# Mutating a minibinder against an Acinetobacter immunity protein

The target was an Immunity protein 35 domain-containing protein from Acinetobacter, or possibly one domain of it: MIEFEIAKQLVDKELIKISQDNGTDCMIYGIKGDIETGWLFSYNTVEFLKNNQSIYGLVGNLPLFISKDGELSYLQISSNE

The starting design was an 80-residue minibinder: LIFRFRNKVIHMRIENGELVLRGPGLEDFFEELAEAIRRYGLEEYWRAFERASTPEEKAVILVALYDRIMDHMWEEIRRQ

Predicted complex (target, then binder):
Amino acid sequence: MIEFEIAKQLVDKELIKISQDNGTDCMIYGIKGDIETGWLFSYNTVEFLKNNQSIYGLVGNLPLFISKDGELSYLQISSNE
Amino acid sequence: LIFRFRNKVIHMRIENGELVLRGPGLEDFFEELAEAIRRYGLEEYWRAFERASTPEEKAVILVALYDRIMDHMWEEIRRQ
Repeated sequence: MIEFEIAKQLVDKELIKISQDNGTDCMIYGIKGDIETGWLFSYNTVEFLKNNQSIYGLVGNLPLFISKDGELSYLQISSNE
Repeated sequence: LIFRFRNKVIHMRIENGELVLRGPGLEDFFEELAEAIRRYGLEEYWRAFERASTPEEKAVILVALYDRIMDHMWEEIRRQ
């Protein structure tokens, strides 16, 4: 099981890489989950989140998921009908 | 039918008064977005996007639509 503080540290580390890759700072704006389900972190650029006029932002970027075992991935779903 | 929504990094900018989207997988992004809208009943968000009068409003609505899709996806996963 993974505590929130450690999950947050893992995501913060990944966001540094994402920010470098995008050439602009990114920040978390949404957090869901708990110790039983794992933790889900939504992010976007600081510019978009703090100033939404004529600014650089992201779409299509899935939230970062930290499993209860501490594994980082993107939120994924598969379903059949 | 199998529903998937894959991670993409699509950049939004406003250029010459228009909302411009750029990034790898943009065609797949719109196809997956359309399916997610249908799956989760989010057609009103898409209509609001189409009716928005400024590119700034369009960008905000698009991110809001995406957030609602993520909320629905999270609920499906959590219930499994």

Binding was never measured; every structure and outcome described here was computed.

The site centred on the target loop from Tyr56 to Pro63. Binder residues Lys8, Ile10 and Met12 paired with it through backbone hydrogen bonds, while Ile10, Met12, Phe29 and Leu62 gathered around target Val59. The binder's third helix ran alongside, presenting Tyr66 to target Gly60, Asp67 to target Tyr29 and Asp71 to target Lys32. Further along, binder Met73, Trp74 and Ile77 covered a hydrophobic patch that included target Leu40, Phe65, Leu75 and Ile77.

Each variant was built on, and compared with, the best design so far, called the reference. All mutations were in the binder.

## I2Q and F29V

If tested, the I2Q and F29V variant would be expected to trail the reference. Phe29, in the first helix, had rested against target Val59 and Gly60, whereas the smaller valine only grazed Gly60. The binder shifted, and Gln2 in its N-terminal loop paired with the backbone of target Gln76, but Asn7 lost its hydrogen bond to target Leu62. Neither mutation was kept.

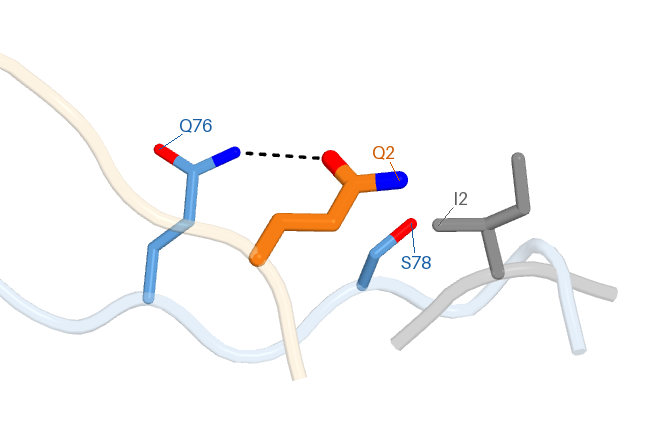
I2Q near target Gln76 and Ser78, with the old binder laid onto the new pose (old side chain gray, new one orange, target residues blue). Dashes in these pictures mark polar contacts in a single prediction; the discussion ignores those that don't recur across predictions.

## F3L

With F3L swapped in, the binder was predicted to bind much like the reference. Phe3, in the N-terminal loop, had leaned on target Ile77, which leucine scarcely reached. That contact apparently contributed little, and the reference stood.

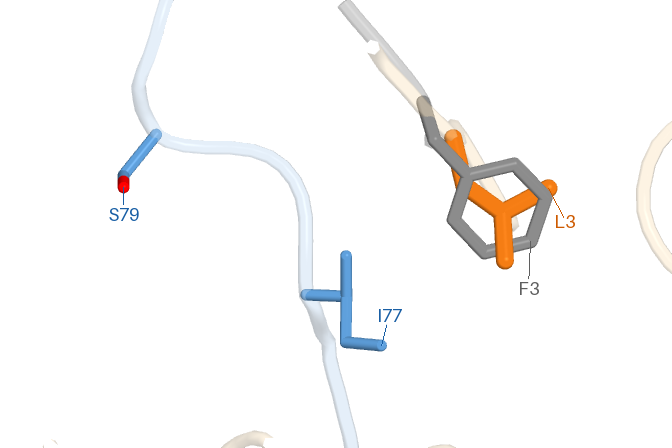
F3L beside target Ile77 and Ser79.

## M12N and E76I

M12N and E76I rendered the binder less potent in the prediction. In the first strand, Asn12 preserved the backbone pairing with target Gly57 and touched Ile55, but gave up methionine's packing against target Phe48 and Val59. A short amide is probably a poor match for those nonpolar groups. Ile76, in the third helix, met target Ile77 as glutamate had. Both mutations were dropped.

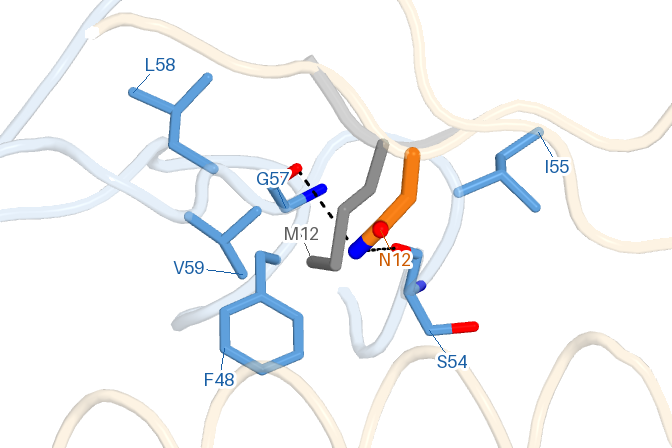
M12N among target Phe48, Ile55, Gly57 and Val59.

## A36L and E56D

On this prediction, A36L with E56D would weaken binding. Leu36 gave the first helix a new contact with target Ile77, while position 56, in the third helix, remained at the fringe. Elsewhere, binder Asn7 and Lys8 lost hydrogen bonds to the backbone of target Leu62 and Gly60, which may have outweighed the added packing. The reference was unchanged.

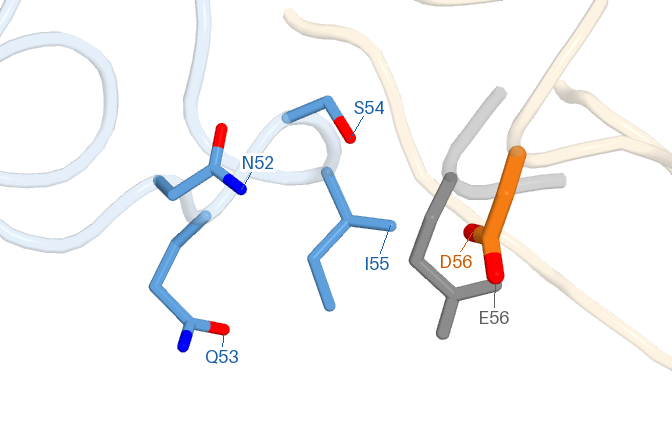
E56D near target Gln53, Ser54 and Ile55.

## N7Y and H11M

N7Y with H11M was expected to come out behind the reference. In the loop, Asn7 had hydrogen-bonded to the backbone of target Leu62; the bulkier tyrosine bonded to target Asp21 instead. Met11 kept histidine's strand contacts with target Asn22 and Leu58 and added Tyr56. However, the binder moved and Lys8 came unpaired from target Gly60, a plausible source of the loss. The pair was discarded.

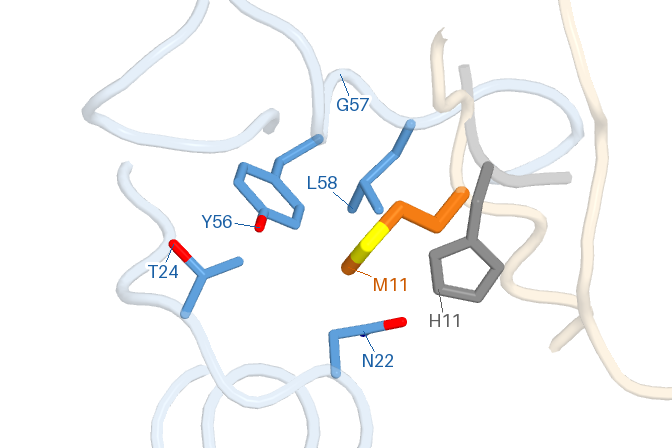
H11M with target Asn22, Tyr56 and Leu58.

## L62I

Swapping in L62I left predicted binding about the same. This third-helix leucine had packed against target Val59, and its isomer only brushed it. Close contact here seemed dispensable when the side chain stayed hydrophobic. Leu62 was retained.

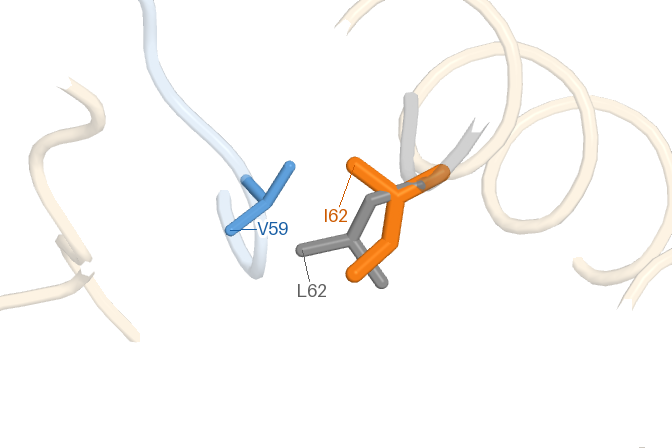
L62I next to target Val59.

## I14R and L62K

I14R and L62K rendered the modelled binder far less potent. Ile14, in the first strand, had made no consistent target contact, while Leu62 had adjoined target Val59. The variant could not be placed reliably, so its contacts were unknown. Burying a lysine charge could be costly, but this pair alone could not assign the blame. The reference stood.

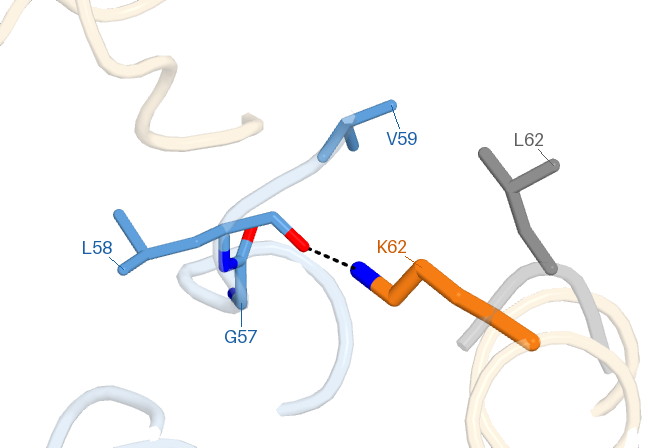
L62K with target Gly57, Leu58 and Val59.

## D67N and E76D

By the calculation, D67N and E76D, both in the third helix, would make binding weaker. Asn67 still touched and hydrogen-bonded to target Tyr29, while the shortened Asp76 nearly lost target Ile77. Either the missing charge at 67 or the reduced reach at 76 might have mattered, and neither was adopted.

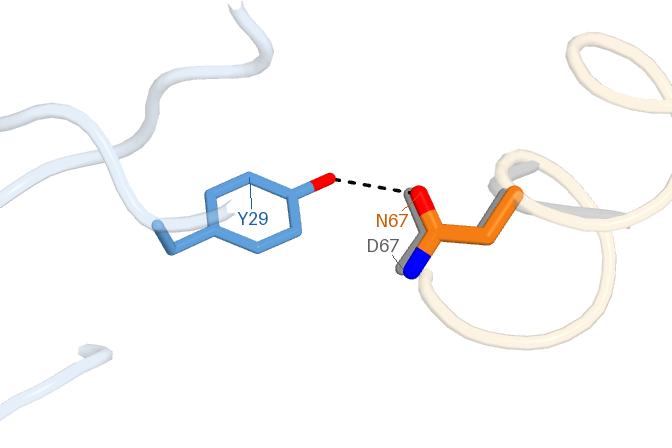
D67N facing target Tyr29.

## K8T and V60S

In a test, K8T with V60S would be expected to finish level with the reference. In the loop, Thr8 kept the backbone bond to target Gly60, though not that to Asn61. Ser60, in the third helix, skimmed target Phe48 just as valine had. Neither original side chain appeared essential, but both stayed.

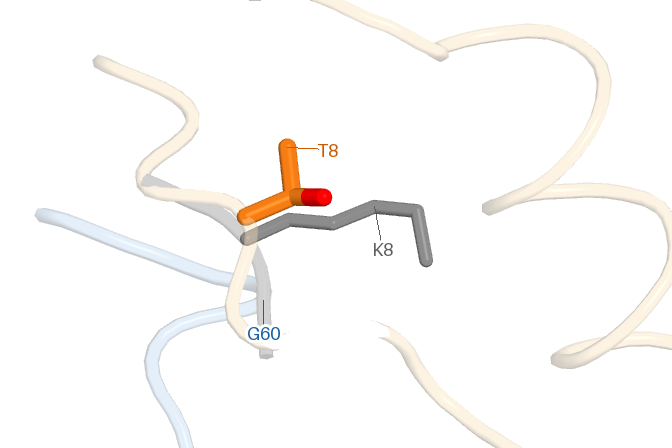
K8T beside target Gly60.

## M70E and I77V

With M70E and I77V in its third helix, the design ended up a weaker predicted binder. Met70 had covered target Leu62 and Pro63; glutamate left Leu62 and hydrogen-bonded to target Tyr29 and Ser42. Val77 held target Leu75 but exchanged Ile77 for Phe65 as the binder shifted. The new polar bonds perhaps failed to repay the lost packing, and the variant was set aside.

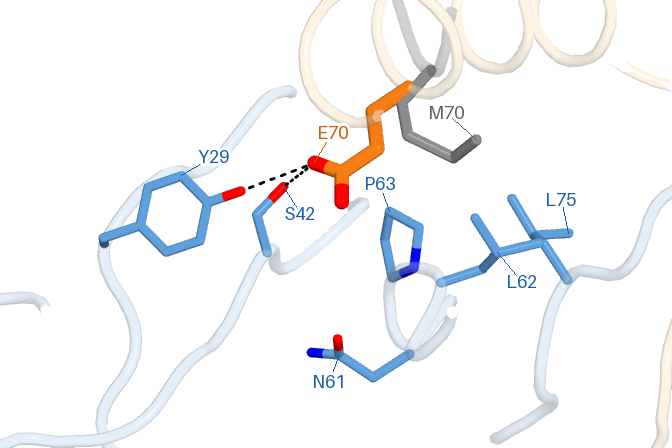
M70E among target Tyr29, Ser42, Leu62 and Pro63.

## H11T and R13P

H11T and R13P, in the first strand, lowered the computed potency. Thr11 retained target Leu58 but not Asn22, and Pro13 lacked arginine's packing against target Tyr56. Proline restricts the backbone and has no amide hydrogen, so it may also have disturbed the strand. The binder settled differently, losing the bond from Asn7 to target Leu62. Neither change was kept.

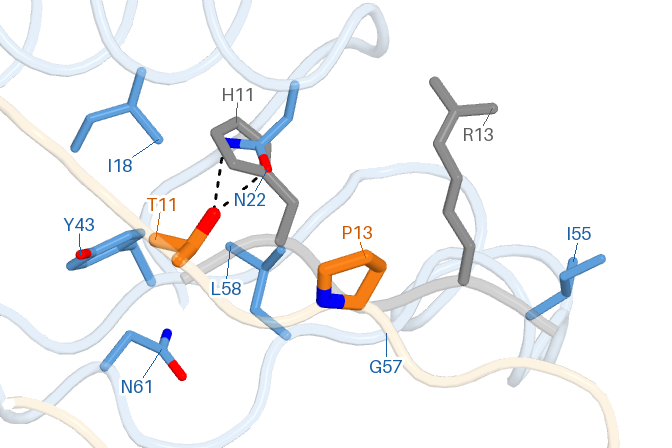
H11T and R13P near target Asn22, Ile55, Gly57 and Leu58, with the old binder laid onto the new pose.

## I14R

On this prediction, I14R alone would strengthen binding, and it became the reference. Arg14 reached target Ile55 where isoleucine had no steady partner. No salt bridge appeared, so the benefit may have come from a long side chain that could pack while leaving its charge in water. The result also implicated L62K in the earlier large loss.

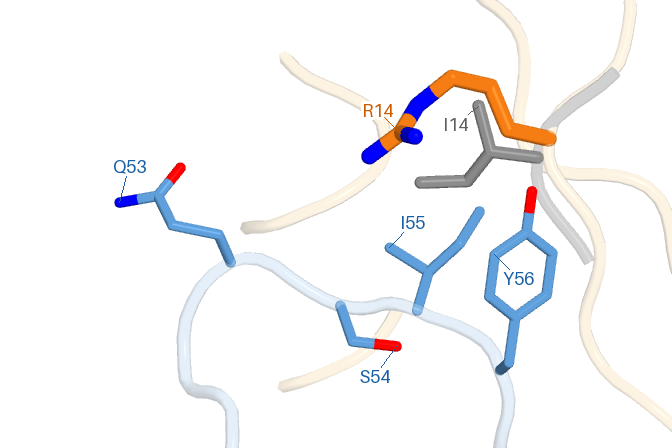
I14R alongside target Gln53, Ser54, Ile55 and Tyr56.

## D67L

D67L was predicted to fall behind the new reference. Leucine still lay against target Tyr29 but could not hydrogen-bond to it, and binder Lys8 lost its packing against target Gly60. Since the asparagine variant had kept the bond and also fared worse, albeit alongside E76D, the carboxylate itself may have been useful. Asp67 remained.

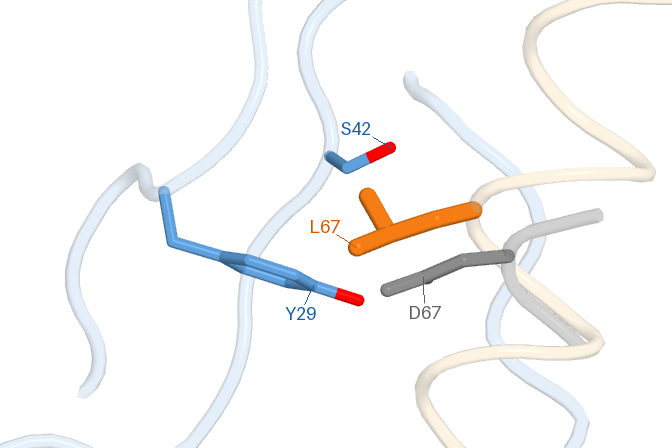
D67L near target Tyr29 and Ser42.

## N7F and M12V

Swapping in N7F and M12V gave a weaker binder in the model. Phe7 touched target Leu62 without the hydrogen bond to its backbone, and lost target Tyr74. Val12 kept target Gly57 and Val59 but fell short of Phe48, suggesting that length mattered there as well as hydrophobicity. Both were dropped, their separate effects unresolved.

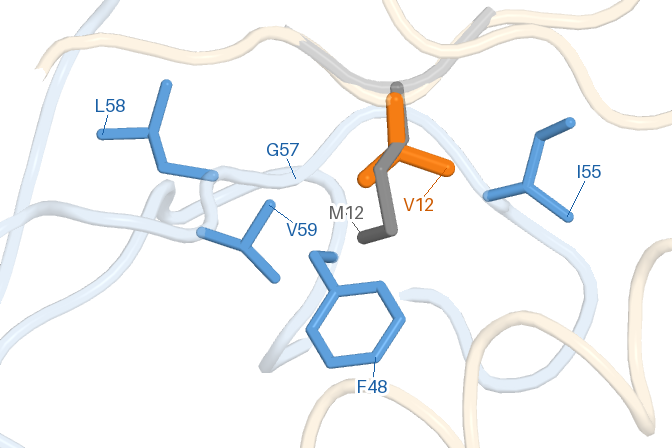
M12V with target Phe48, Gly57 and Val59.

## V9I and E76I

V9I and E76I rendered the binder more potent by prediction, and both joined I14R in the reference. In the loop, Ile9 packed against target Asn22, which valine had only grazed, although binder His11 lost a hydrogen bond to that residue. Ile76 offered target Ile77 a nonpolar neighbour in place of an acid. Either could have helped, and the outcome made M12N the likelier cause of its earlier setback with E76I.

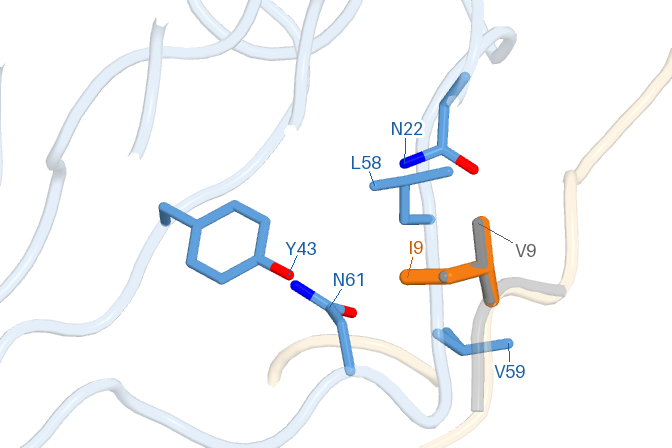
V9I among target Asn22, Tyr43, Leu58 and Val59.

## F29T and R78S

As computed, F29T with R78S would make binding far weaker. No dependable arrangement of the complex emerged. Arg78, in the third helix, had hardly touched target Thr37, whereas Phe29 had covered target Val59 and Gly60. Loss of the ring was the more plausible cause, consistent with the F29V variant, though neither case isolated it. The reference stood.

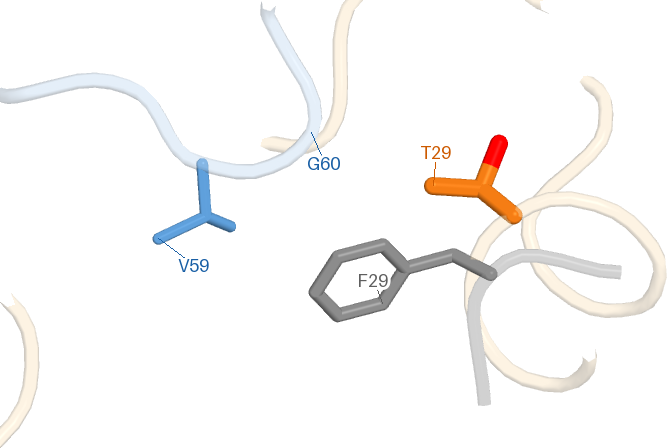
F29T by target Val59 and Gly60, with the variant laid onto the earlier design's pose.

## I10F and Y66F

If tested, I10F with Y66F would be expected to land far behind the reference. Phe10 kept its backbone bond to target Val59 but no longer packed against it. Lacking a hydroxyl, Phe66 lost the bond to the backbone of target Gly60 and lay against Val59 instead. Binder Lys8 and Met12 also lost contacts, suggesting wider disruption along the central target loop. Neither mutation was carried forward.

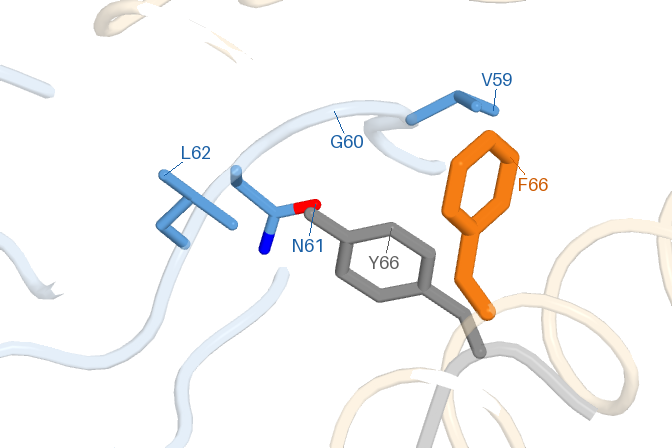
Y66F beside target Val59, Gly60, Asn61 and Leu62.

## I2S and I77A

With I2S and I77A swapped in, the design ended up a stronger predicted binder and became the reference. Ser2 made a backbone hydrogen bond to target Asn80, while Ala77 largely withdrew from target Leu75, Gln76 and Ile77. New hydrogen bonds linked binder Asn7 to target Tyr74 and binder Gln80 to the backbone of target Ser78. The smaller side chains may have let the target's C-terminal tail settle against both ends of the binder.

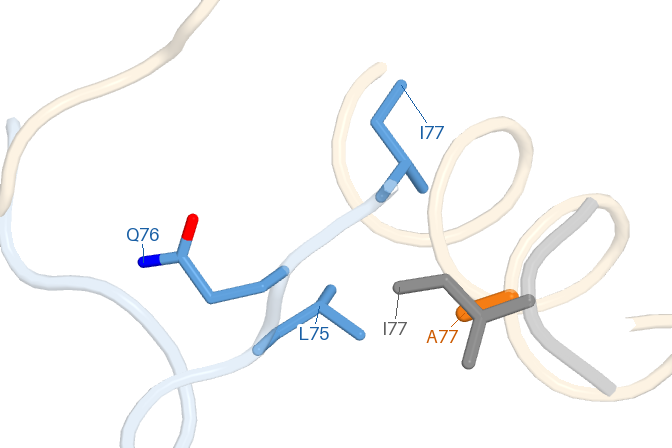
I77A opposite target Leu75, Gln76 and Ile77.

## The final design: I2S, V9I, I14R, E76I and I77A

The best design overall, predicted to bind far better than the start, was: LSFRFRNKIIHMRRENGELVLRGPGLEDFFEELAEAIRRYGLEEYWRAFERASTPEEKAVILVALYDRIMDHMWEIARRQ

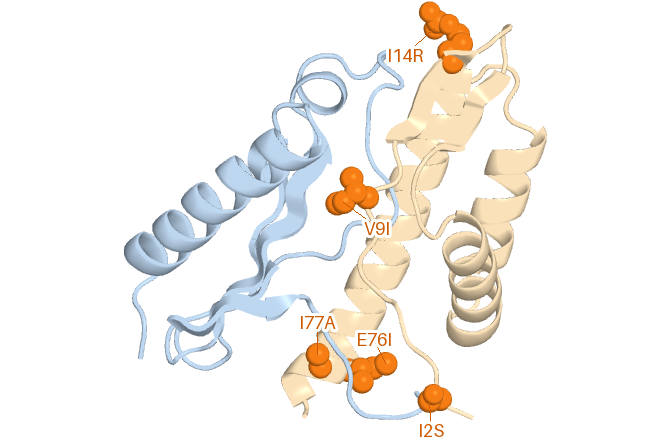
The final complex, with the target pale blue, the binder pale orange and the side chains changed from the start as orange spheres.

## What the target asks of a binder

The predictions favored a binder that paired with the backbone of the target's Gly57 to Asn61 loop through positions 8, 10 and 12, and enclosed target Val59 in nonpolar groups. The preferred set was isoleucine at 10, a long methionine at 12 that reached target Phe48, an aromatic ring at 29 and an aliphatic residue at 62. Polar groups were favored where they had specific partners: binder Asn7 and Tyr66 with the target backbone, and Asp67 with target Tyr29. Binder Met70 and Trp74 supplied further packing and Asp71 a salt bridge, though the last two were never varied.

Predicted gains came at the margins, with a long arginine at binder position 14, isoleucines at 9 and 76 together, and small residues at 2 and 77 together. Positions 3, 8 and 60 tolerated the changes tried. The predictions disfavored lysine at 62 and leucine at 67. On the less certain evidence of paired mutations, they also argued against shrinking 12 or 29, placing aromatics at 7 or 10, proline at 13 or an acid at 70, and removing the hydroxyl at 66.